Mutations at an antibody interface with a DUF4258 domain-containing protein

The antibody Fv covered a surface of helices, strands and loops on a DUF4258 domain-containing protein from Gammaproteobacteria. This surface included the N-terminus, an acidic turn between two strands, and a helix presenting hydrophobic and acidic side chains together. All structures were predicted, and every binding outcome was computed from them, not measured.

Target sequence: MYSRHAQQRMQQRGISSQAVEWLLDFGHADYHRGREIFFWSRKSLARLAQQTSISHQQCQRLRRHYLVLDDGEIVTVGHRTTHFKRDRH

Starting design: VH: EVQLLESGGGLVQPGGSLRLSCAASGISFSDGYRMYWVRQAPGKGLEWIGSISSRPDGKTYYADSAKGRFTISRDNSKNTLYLQMNSLRAEDTAVYYCARLGPKYGFYIGLWGQGTLVTVSS VL: DIQMTQSPSSLSASVGDRVTITCQASESVLLRFLAWYQQKPGKAPKLLIYRAYNLESGVPSRFSGSGSGTDFTLTISSLQPEDFATYYCQQYLYSDDNWLTFGGGTKVEIK

Predicted starting complex, target first:
Amino acid sequence: MYSRHAQQRMQQRGISSQAVEWLLDFGHADYHRGREIFFWSRKSLARLAQQTSISHQQCQRLRRHYLVLDDGEIVTVGHRTTHFKRDRH
Amino acid sequence: EVQLLESGGGLVQPGGSLRLSCAASGISFSDGYRMYWVRQAPGKGLEWIGSISSRPDGKTYYADSAKGRFTISRDNSKNTLYLQMNSLRAEDTAVYYCARLGPKYGFYIGLWGQGTLVTVSS
Amino acid sequence: DIQMTQSPSSLSASVGDRVTITCQASESVLLRFLAWYQQKPGKAPKLLIYRAYNLESGVPSRFSGSGSGTDFTLTISSLQPEDFATYYCQQYLYSDDNWLTFGGGTKVEIK
Repeated sequence: MYSRHAQQRMQQRGISSQAVEWLLDFGHADYHRGREIFFWSRKSLARLAQQTSISHQQCQRLRRHYLVLDDGEIVTVGHRTTHFKRDRH
Repeated sequence: EVQLLESGGGLVQPGGSLRLSCAASGISFSDGYRMYWVRQAPGKGLEWIGSISSRPDGKTYYADSAKGRFTISRDNSKNTLYLQMNSLRAEDTAVYYCARLGPKYGFYIGLWGQGTLVTVSS
Repeated sequence: DIQMTQSPSSLSASVGDRVTITCQASESVLLRFLAWYQQKPGKAPKLLIYRAYNLESGVPSRFSGSGSGTDFTLTISSLQPEDFATYYCQQYLYSDDNWLTFGGGTKVEIK
């Protein structure tokens, strides 16, 4: 189940359950002290495109999505303003 | 090698008390892992008993079968998880497993101890 | 509480058979946070599949998972002698008081 905060952010930002599921299945994860940040890298988006029939437009909408897991709960879902460190390689 | 080792099981009479320990090696509880207690009665399935949060507040959660009788605690300095069991009943007879969320993708139980047997009998 | 019902409770099959085990939740398991475990007699459970579809490292490719919502399936495409075990599903998404439950188990016996 999403946290109340995560549910509100998904509604406010138009992030679908499908987009969240794709991040969890294909996204790149960065782990630190009980928190995991899932986000799209070039490689992980390529894997998604190989496994699904998403359009280029859908891919562009997804590329900035991220989510944060903490203690087994989705606590944040949103759009990043810059690339995460792993994405820059 | 990462390992969880339970201890403290044994024979106890109904109404009695017992404290189980789970010693971790190869990992540090200070790294923020949610820990679980799961039990299995002889010939029966797995039952989640409770968990302790990875967060500094150490919030605990219990199945209805354990609420009010069992207490989970953690001592990070000893790298040890505890299950205090009070007011024991015959239906509490089981192998008790200590378990941890997976080491990197935090939502599945990727590490189990070997279990310790608790027998509650007159 | 979310109740997890597994079917069948036991089955017998021959080496090489396709085996299908189902798990039904009383409420929707959002985001497919469902795991499958294998347990051999006298041993602790071993994780096979997480998030309904994802094979844990080192698990043979004959194991696969599918499903969403309330209905999930574990499939063994070609049963091997070492697959004699009991299999459990488990939901693990945190929510209030009922975020972690196991199915009743399915015992698989090799003919």

Heavy- and light-chain residues carry the prefixes H: and L:, target residues carry none, and numbering is sequential along each chain. Initially, CDR-H1 and CDR-H2 gathered around D71 in the turn, CDR-H3 reached the strand residues E36 and L69, and the light chain covered M1 and the helix around L24. Each variant was made from, and compared with, the working design, meaning the best so far.

The first variant combined H:S53T, H:G106S, H:F107R and L:F33R, and it ranked worse. It could not be placed reliably on the target, so its contacts were unknown. H:S53 had hydrogen-bonded to D71, and the H:G106 backbone to E36. H:F107 had rested against L69 and G72, and L:F33 against L24, so the arginines probably brought charge into nonpolar sites.

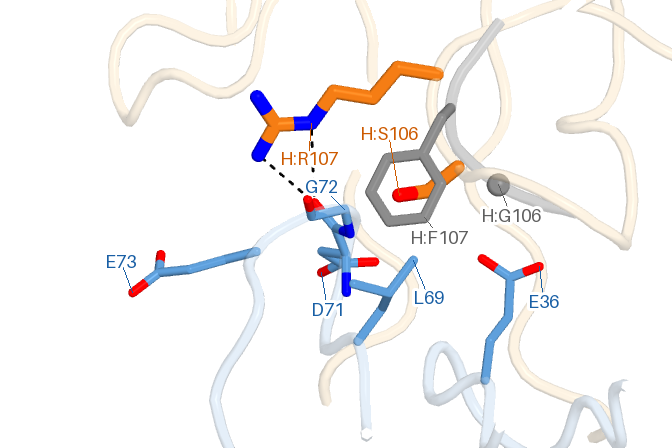
H:F107R and H:G106S near E36, L69 and G72, with old side chains gray, new ones orange and target residues blue. Throughout, dashed lines are the polar contacts of just the one model drawn; only those that persist from model to model count as bonds in the text.

H:R34N, H:R55S, L:R51I and L:L93V together weakened predicted binding. The arginines had formed salt bridges: H:R34 with D71, H:R55 with D71 and E73, and L:R51 with D25. L:L93 had touched M1. No dependable pose emerged, but neutral replacements could not have kept that charge pairing.

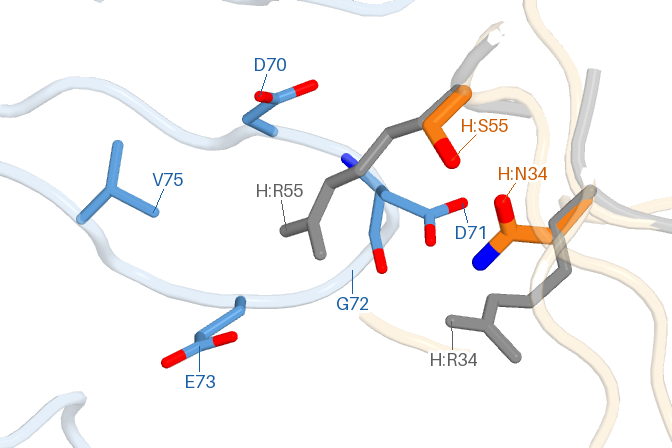
H:R55S and H:R34N near D70, D71 and E73, with the variant overlaid on the earlier pose.

A variant with H:D31N, H:G32S, H:R34L and L:S95A underperformed in silico. Its placement was uncertain. Most of these positions had only grazed the target, whereas H:R34 had bound both the carboxylate and the backbone of D71, which a leucine side chain cannot do.

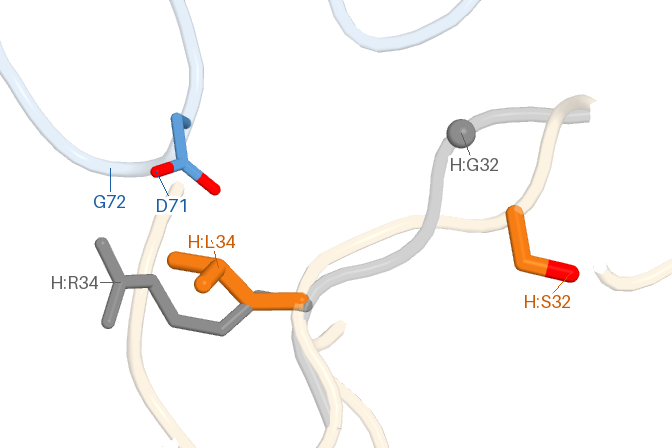
H:R34L and H:G32S beside D71 and G72, superimposed on the earlier pose.

Pairing H:R34Y with L:L93K gave a predicted loss. Tyrosine can donate a hydrogen bond but lacks the charge to pair with D71, and lysine put a charge where leucine had met M1. Without a trustworthy model, either remained a possible cause.

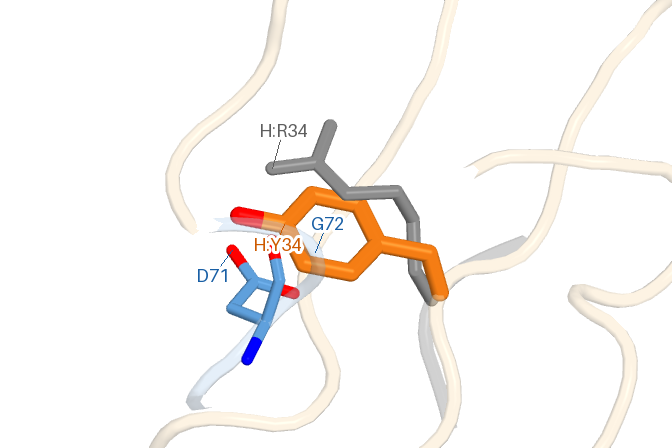
H:R34Y beside D71 and G72, overlaid on the earlier pose.

The set H:S53M, H:F107I, L:F33L and L:R51K also ranked worse. The binding mode was unresolved. Methionine could not replace the serine hydroxyl at D71, and the aliphatic residues offered less surface than the rings at L69 and L24. Lysine kept the charge facing D25 but may not have reproduced the hydrogen bond from L:R51 to the L24 backbone.

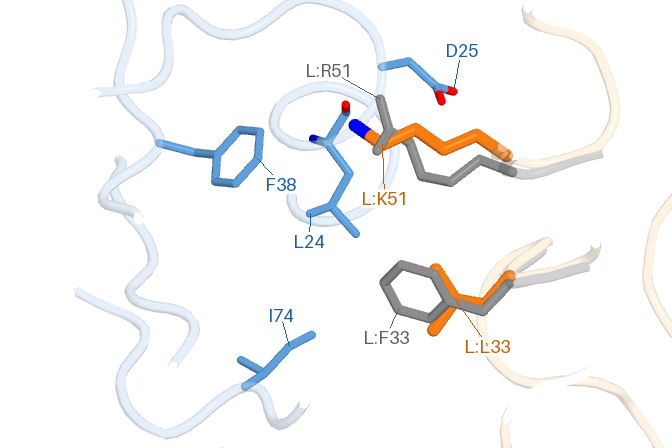
L:R51K and L:F33L near L24 and D25, superimposed on the earlier pose.

With H:Y33I, L:Y94Q and L:S95I, predicted binding was weaker. H:Y33 and L:S95 had been marginal contacts, while L:Y94 had lain against G72 and E73 and shared a backbone hydrogen bond with M1. Losing its ring was a plausible cost, although no reliable complex was available to show this.

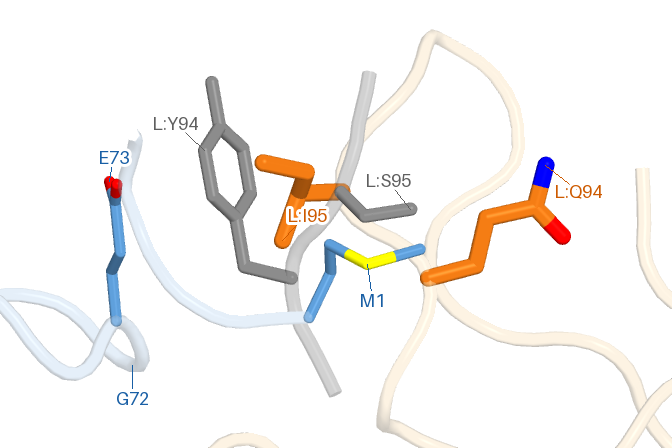
L:Y94Q and L:S95I near M1, G72 and E73, overlaid on the earlier pose.

L:L31K and L:Y94V were jointly predicted to weaken binding. L:L31 had nestled among Y2, V20, E21 and L24, a largely nonpolar site that may have suited lysine poorly, and valine removed the ring beside G72. The variant's own contacts could not be established.

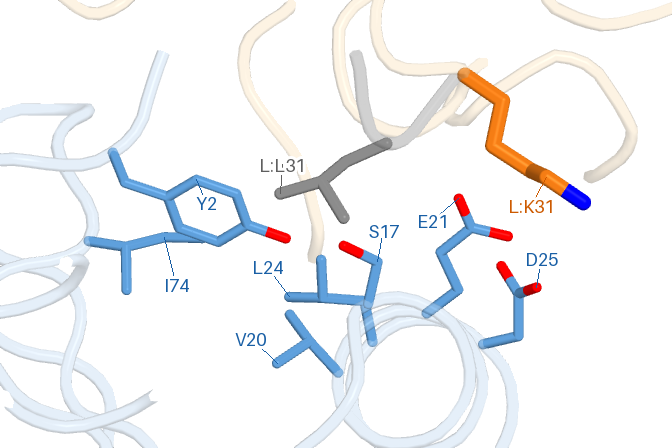
L:L31K near Y2, V20, E21 and L24, superimposed on the earlier pose.

The combination H:Y33M, L:L31R and L:Y94F underperformed in silico and had no well-defined pose. Phenylalanine preserved the ring in CDR-L3, and H:Y33 had only skimmed Y31. Suspicion therefore fell on the charge near V20 and L24, though that change was not isolated.

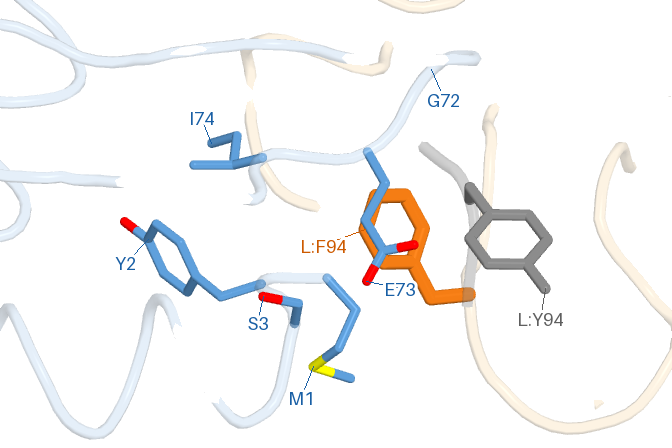
L:Y94F near M1, G72 and E73, overlaid on the earlier pose.

H:K104V, H:Y105F and L:L93W produced a predicted loss. These mutations removed a positive charge at the edge of E36, deleted the hydroxyl from a ring touching A29, and added bulk beside M1. The model was too uncertain to separate their effects.

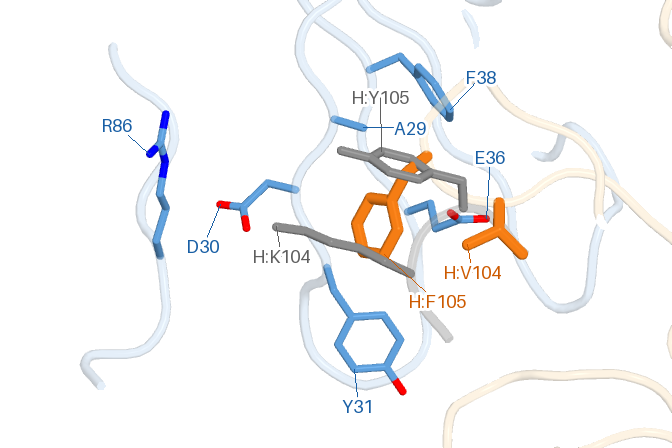
H:Y105F and H:K104V near A29, Y31 and E36.

H:R55Y combined with H:Y105F ranked worse. Its pose was doubtful, but tyrosine could not have maintained the salt bridges to D71 and E73. The backbone bond from H:Y105 to E36 needed no hydroxyl, making the arginine the more evident loss.

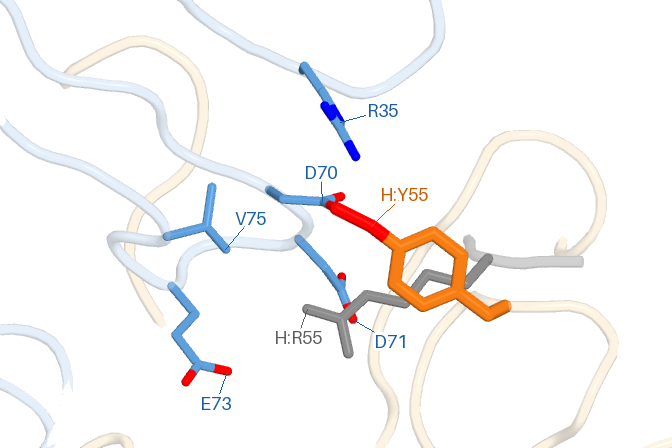
H:R55Y near D70, D71 and E73.

Predicted binding fell with L:R51N and L:S95D. Asparagine was too short and uncharged to replace an arginine that lay along L24 and paired with D25, while aspartate added negative charge near an already acidic surface. No credible placement confirmed either explanation.

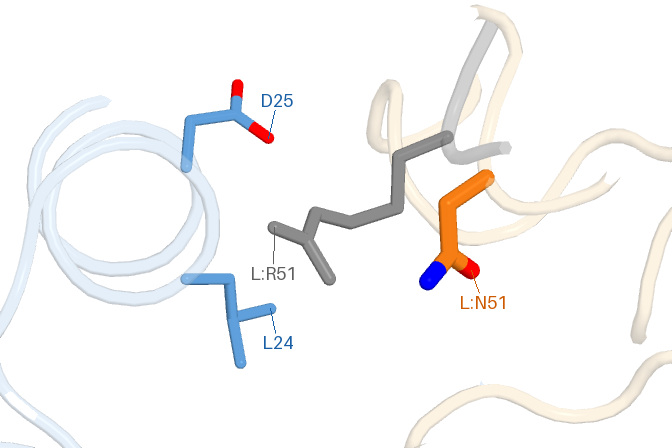
L:R51N beside L24 and D25.

L:L30F, L:L93G and L:Y94F gave a predicted gain and were carried into the working design. Where L:L30 had touched M1, L:F30 lay against S3, A6 and Q7. L:G93 made no persistent contact, and L:F94 met S3 in place of the tyrosine's partners M1, G72 and E73. Elsewhere, H:F107 gained E73 and I74, L:Y92 hydrogen-bonded to the G72 backbone, and L:L31 lost Y2 and L24. Glycine may have made room for the rings to settle on the N-terminal helix. L:Y94F had also appeared in a weaker variant, so no single mutation could be credited.

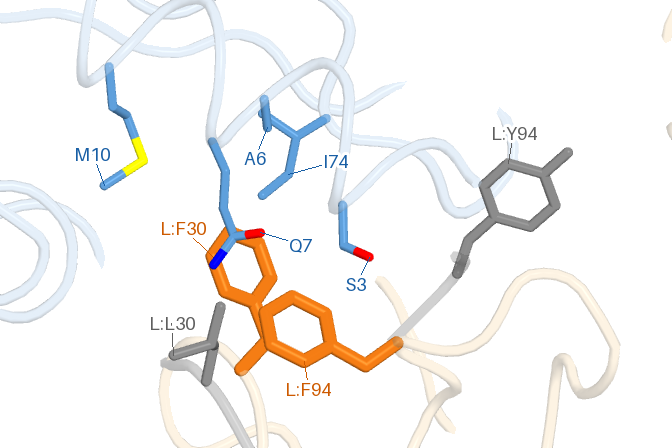
L:Y94F and L:L30F near S3, A6 and Q7, with the old binder overlaid on the new pose.

Adding H:L101I, H:K104P, H:F107V and L:N98G was predicted to strengthen binding, and all were retained. H:V107 kept G72 but gave up L69, E73 and I74. H:P104 only brushed Y31 and E36, and neither H:I101 nor L:G98 made lasting contact. The gains appeared at neighbors: H:P103 met Y31, and H:Y105 lay against L24 and hydrogen-bonded to its backbone. Proline and the smaller valine may have reshaped CDR-H3 to seat that tyrosine.

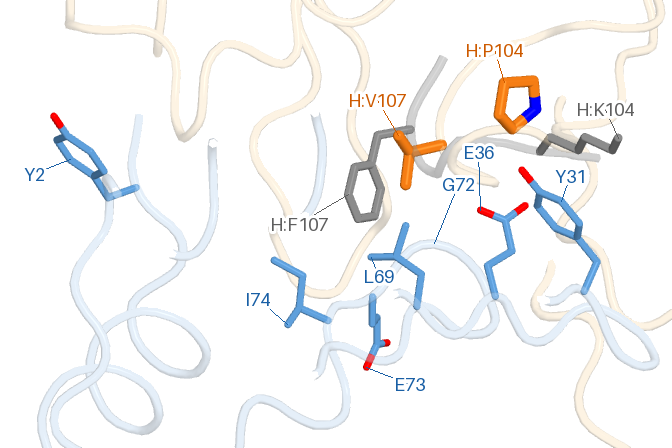
H:F107V and H:K104P near Y31, E36, L69 and G72.

H:Y105D, L:S28D and L:L31Q caused a large predicted loss. Aspartate kept the backbone bond to E36 but placed a like charge beside it, and it lost the tyrosine's hydrogen bond to L24 and packing with L24, F38 and L69. L:Q31 lost V20, retained E21 and gained hydrogen bonds to Y2 and S17, while L:D28 stayed out of contact. The new polar bonds apparently could not offset repulsion and lost hydrophobic packing.

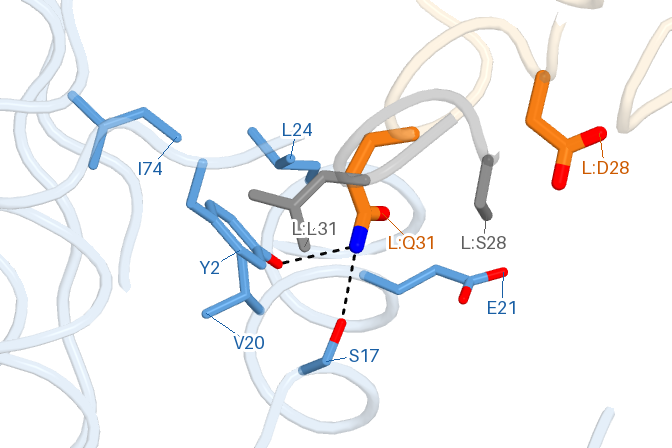
L:L31Q and L:S28D near Y2, S17, V20 and E21.

The variant carrying H:G32P, H:R55K and L:F30N ranked far worse and could not be positioned with confidence. In the working design, H:R55 bridged D70, D71 and E73, a spread that lysine may cover less well. Asparagine removed the ring from the N-terminal helix, and proline may have strained CDR-H1 near G34.

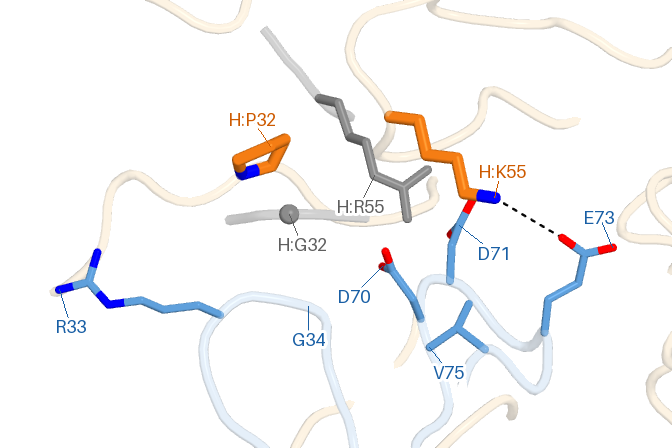
H:R55K and H:G32P near G34, D70, D71 and E73.

Predicted binding was much weaker with H:G32Q, H:R34D, L:N54D and L:G93S. No reliable pose was obtained. Reversing the charge that paired with D71 was the likeliest cause, since the glycines had made only glancing contacts and L:N54 no steady one, although the added side chains might have crowded their loops.

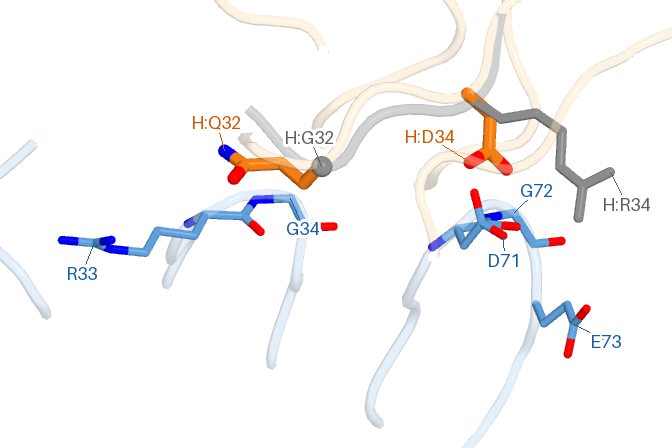
H:R34D and H:G32Q near G34 and D71, superimposed on the earlier pose.

H:R55K, H:P104R, L:F30L and L:F94D underperformed by a wide margin in silico. The variant again altered the arginine at the acidic turn, and it removed the CDR-H3 proline and both newly introduced light-chain rings. L:F94 had by then been lying against L69, E73 and I74, an unpromising site for aspartate. Its uncertain placement left these as inferences.

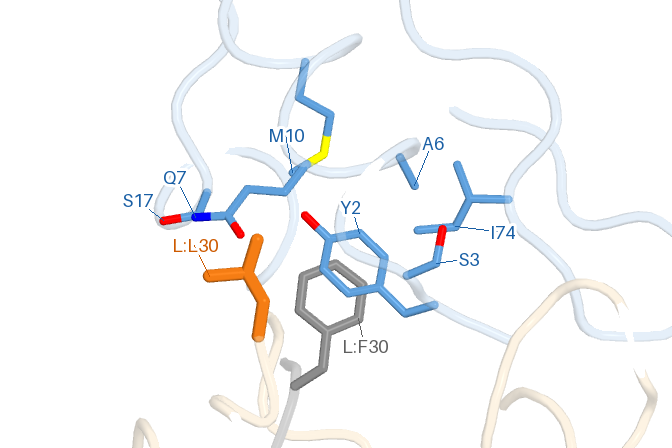
L:F30L near Y2, S3, A6 and Q7.

H:Y108F with L:W99M outperformed the working design in silico, and both were kept. Neither position contacted the target consistently before or after, and the only new contact was between L:F94 and S3. An indirect effect on loop packing was possible, but the contacts did not explain the gain.

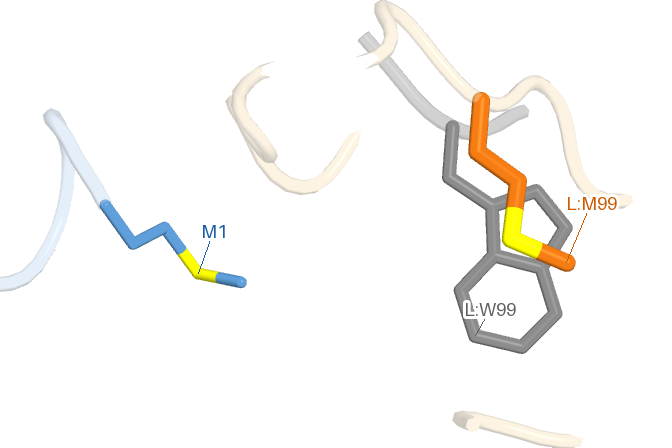
L:W99M with the target's M1.

This variant was the overall best. It carried H:L101I, H:K104P, H:F107V, H:Y108F, L:L30F, L:L93G, L:Y94F, L:N98G and L:W99M, and it ranked far better than the start, with a moderately confident predicted interface.

Final design: VH: EVQLLESGGGLVQPGGSLRLSCAASGISFSDGYRMYWVRQAPGKGLEWIGSISSRPDGKTYYADSAKGRFTISRDNSKNTLYLQMNSLRAEDTAVYYCARIGPPYGVFIGLWGQGTLVTVSS VL: DIQMTQSPSSLSASVGDRVTITCQASESVFLRFLAWYQQKPGKAPKLLIYRAYNLESGVPSRFSGSGSGTDFTLTISSLQPEDFATYYCQQYGFSDDGMLTFGGGTKVEIK

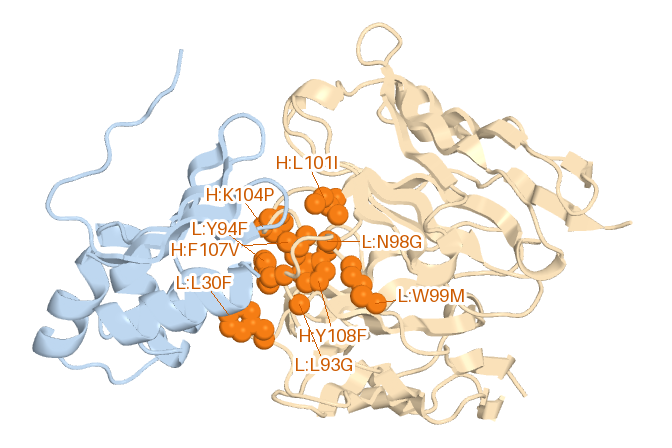
The whole final complex, with the target pale blue, the binder pale orange and side chains that differ from the start as orange spheres.

Because mutations always came in groups, the preferences at individual positions remained inferences. The predictions favored arginines facing both acidic patches: H:R34 and H:R55 at the turn around D71, supported by hydrogen bonds from H:S53 and H:S54, and L:R32 and L:R51 at the helix bearing E21 and D25. Between these patches they favored hydrophobic side chains, with H:Y105 against L24, F38 and L69, L:L31 against V20 and L24, and L:F33 against L24. Phenylalanines at L:30 and L:94 covered S3 and I74, while the H:Y105 and H:G106 backbones bonded to E36. Small residues at L:93 and H:107 and proline at H:104 accompanied predicted gains. The changes to avoid, by these predictions, were replacing the salt-bridging arginines, even with lysine, placing carboxylates beside D71 or E36, and putting charged or polar side chains at the hydrophobic contacts.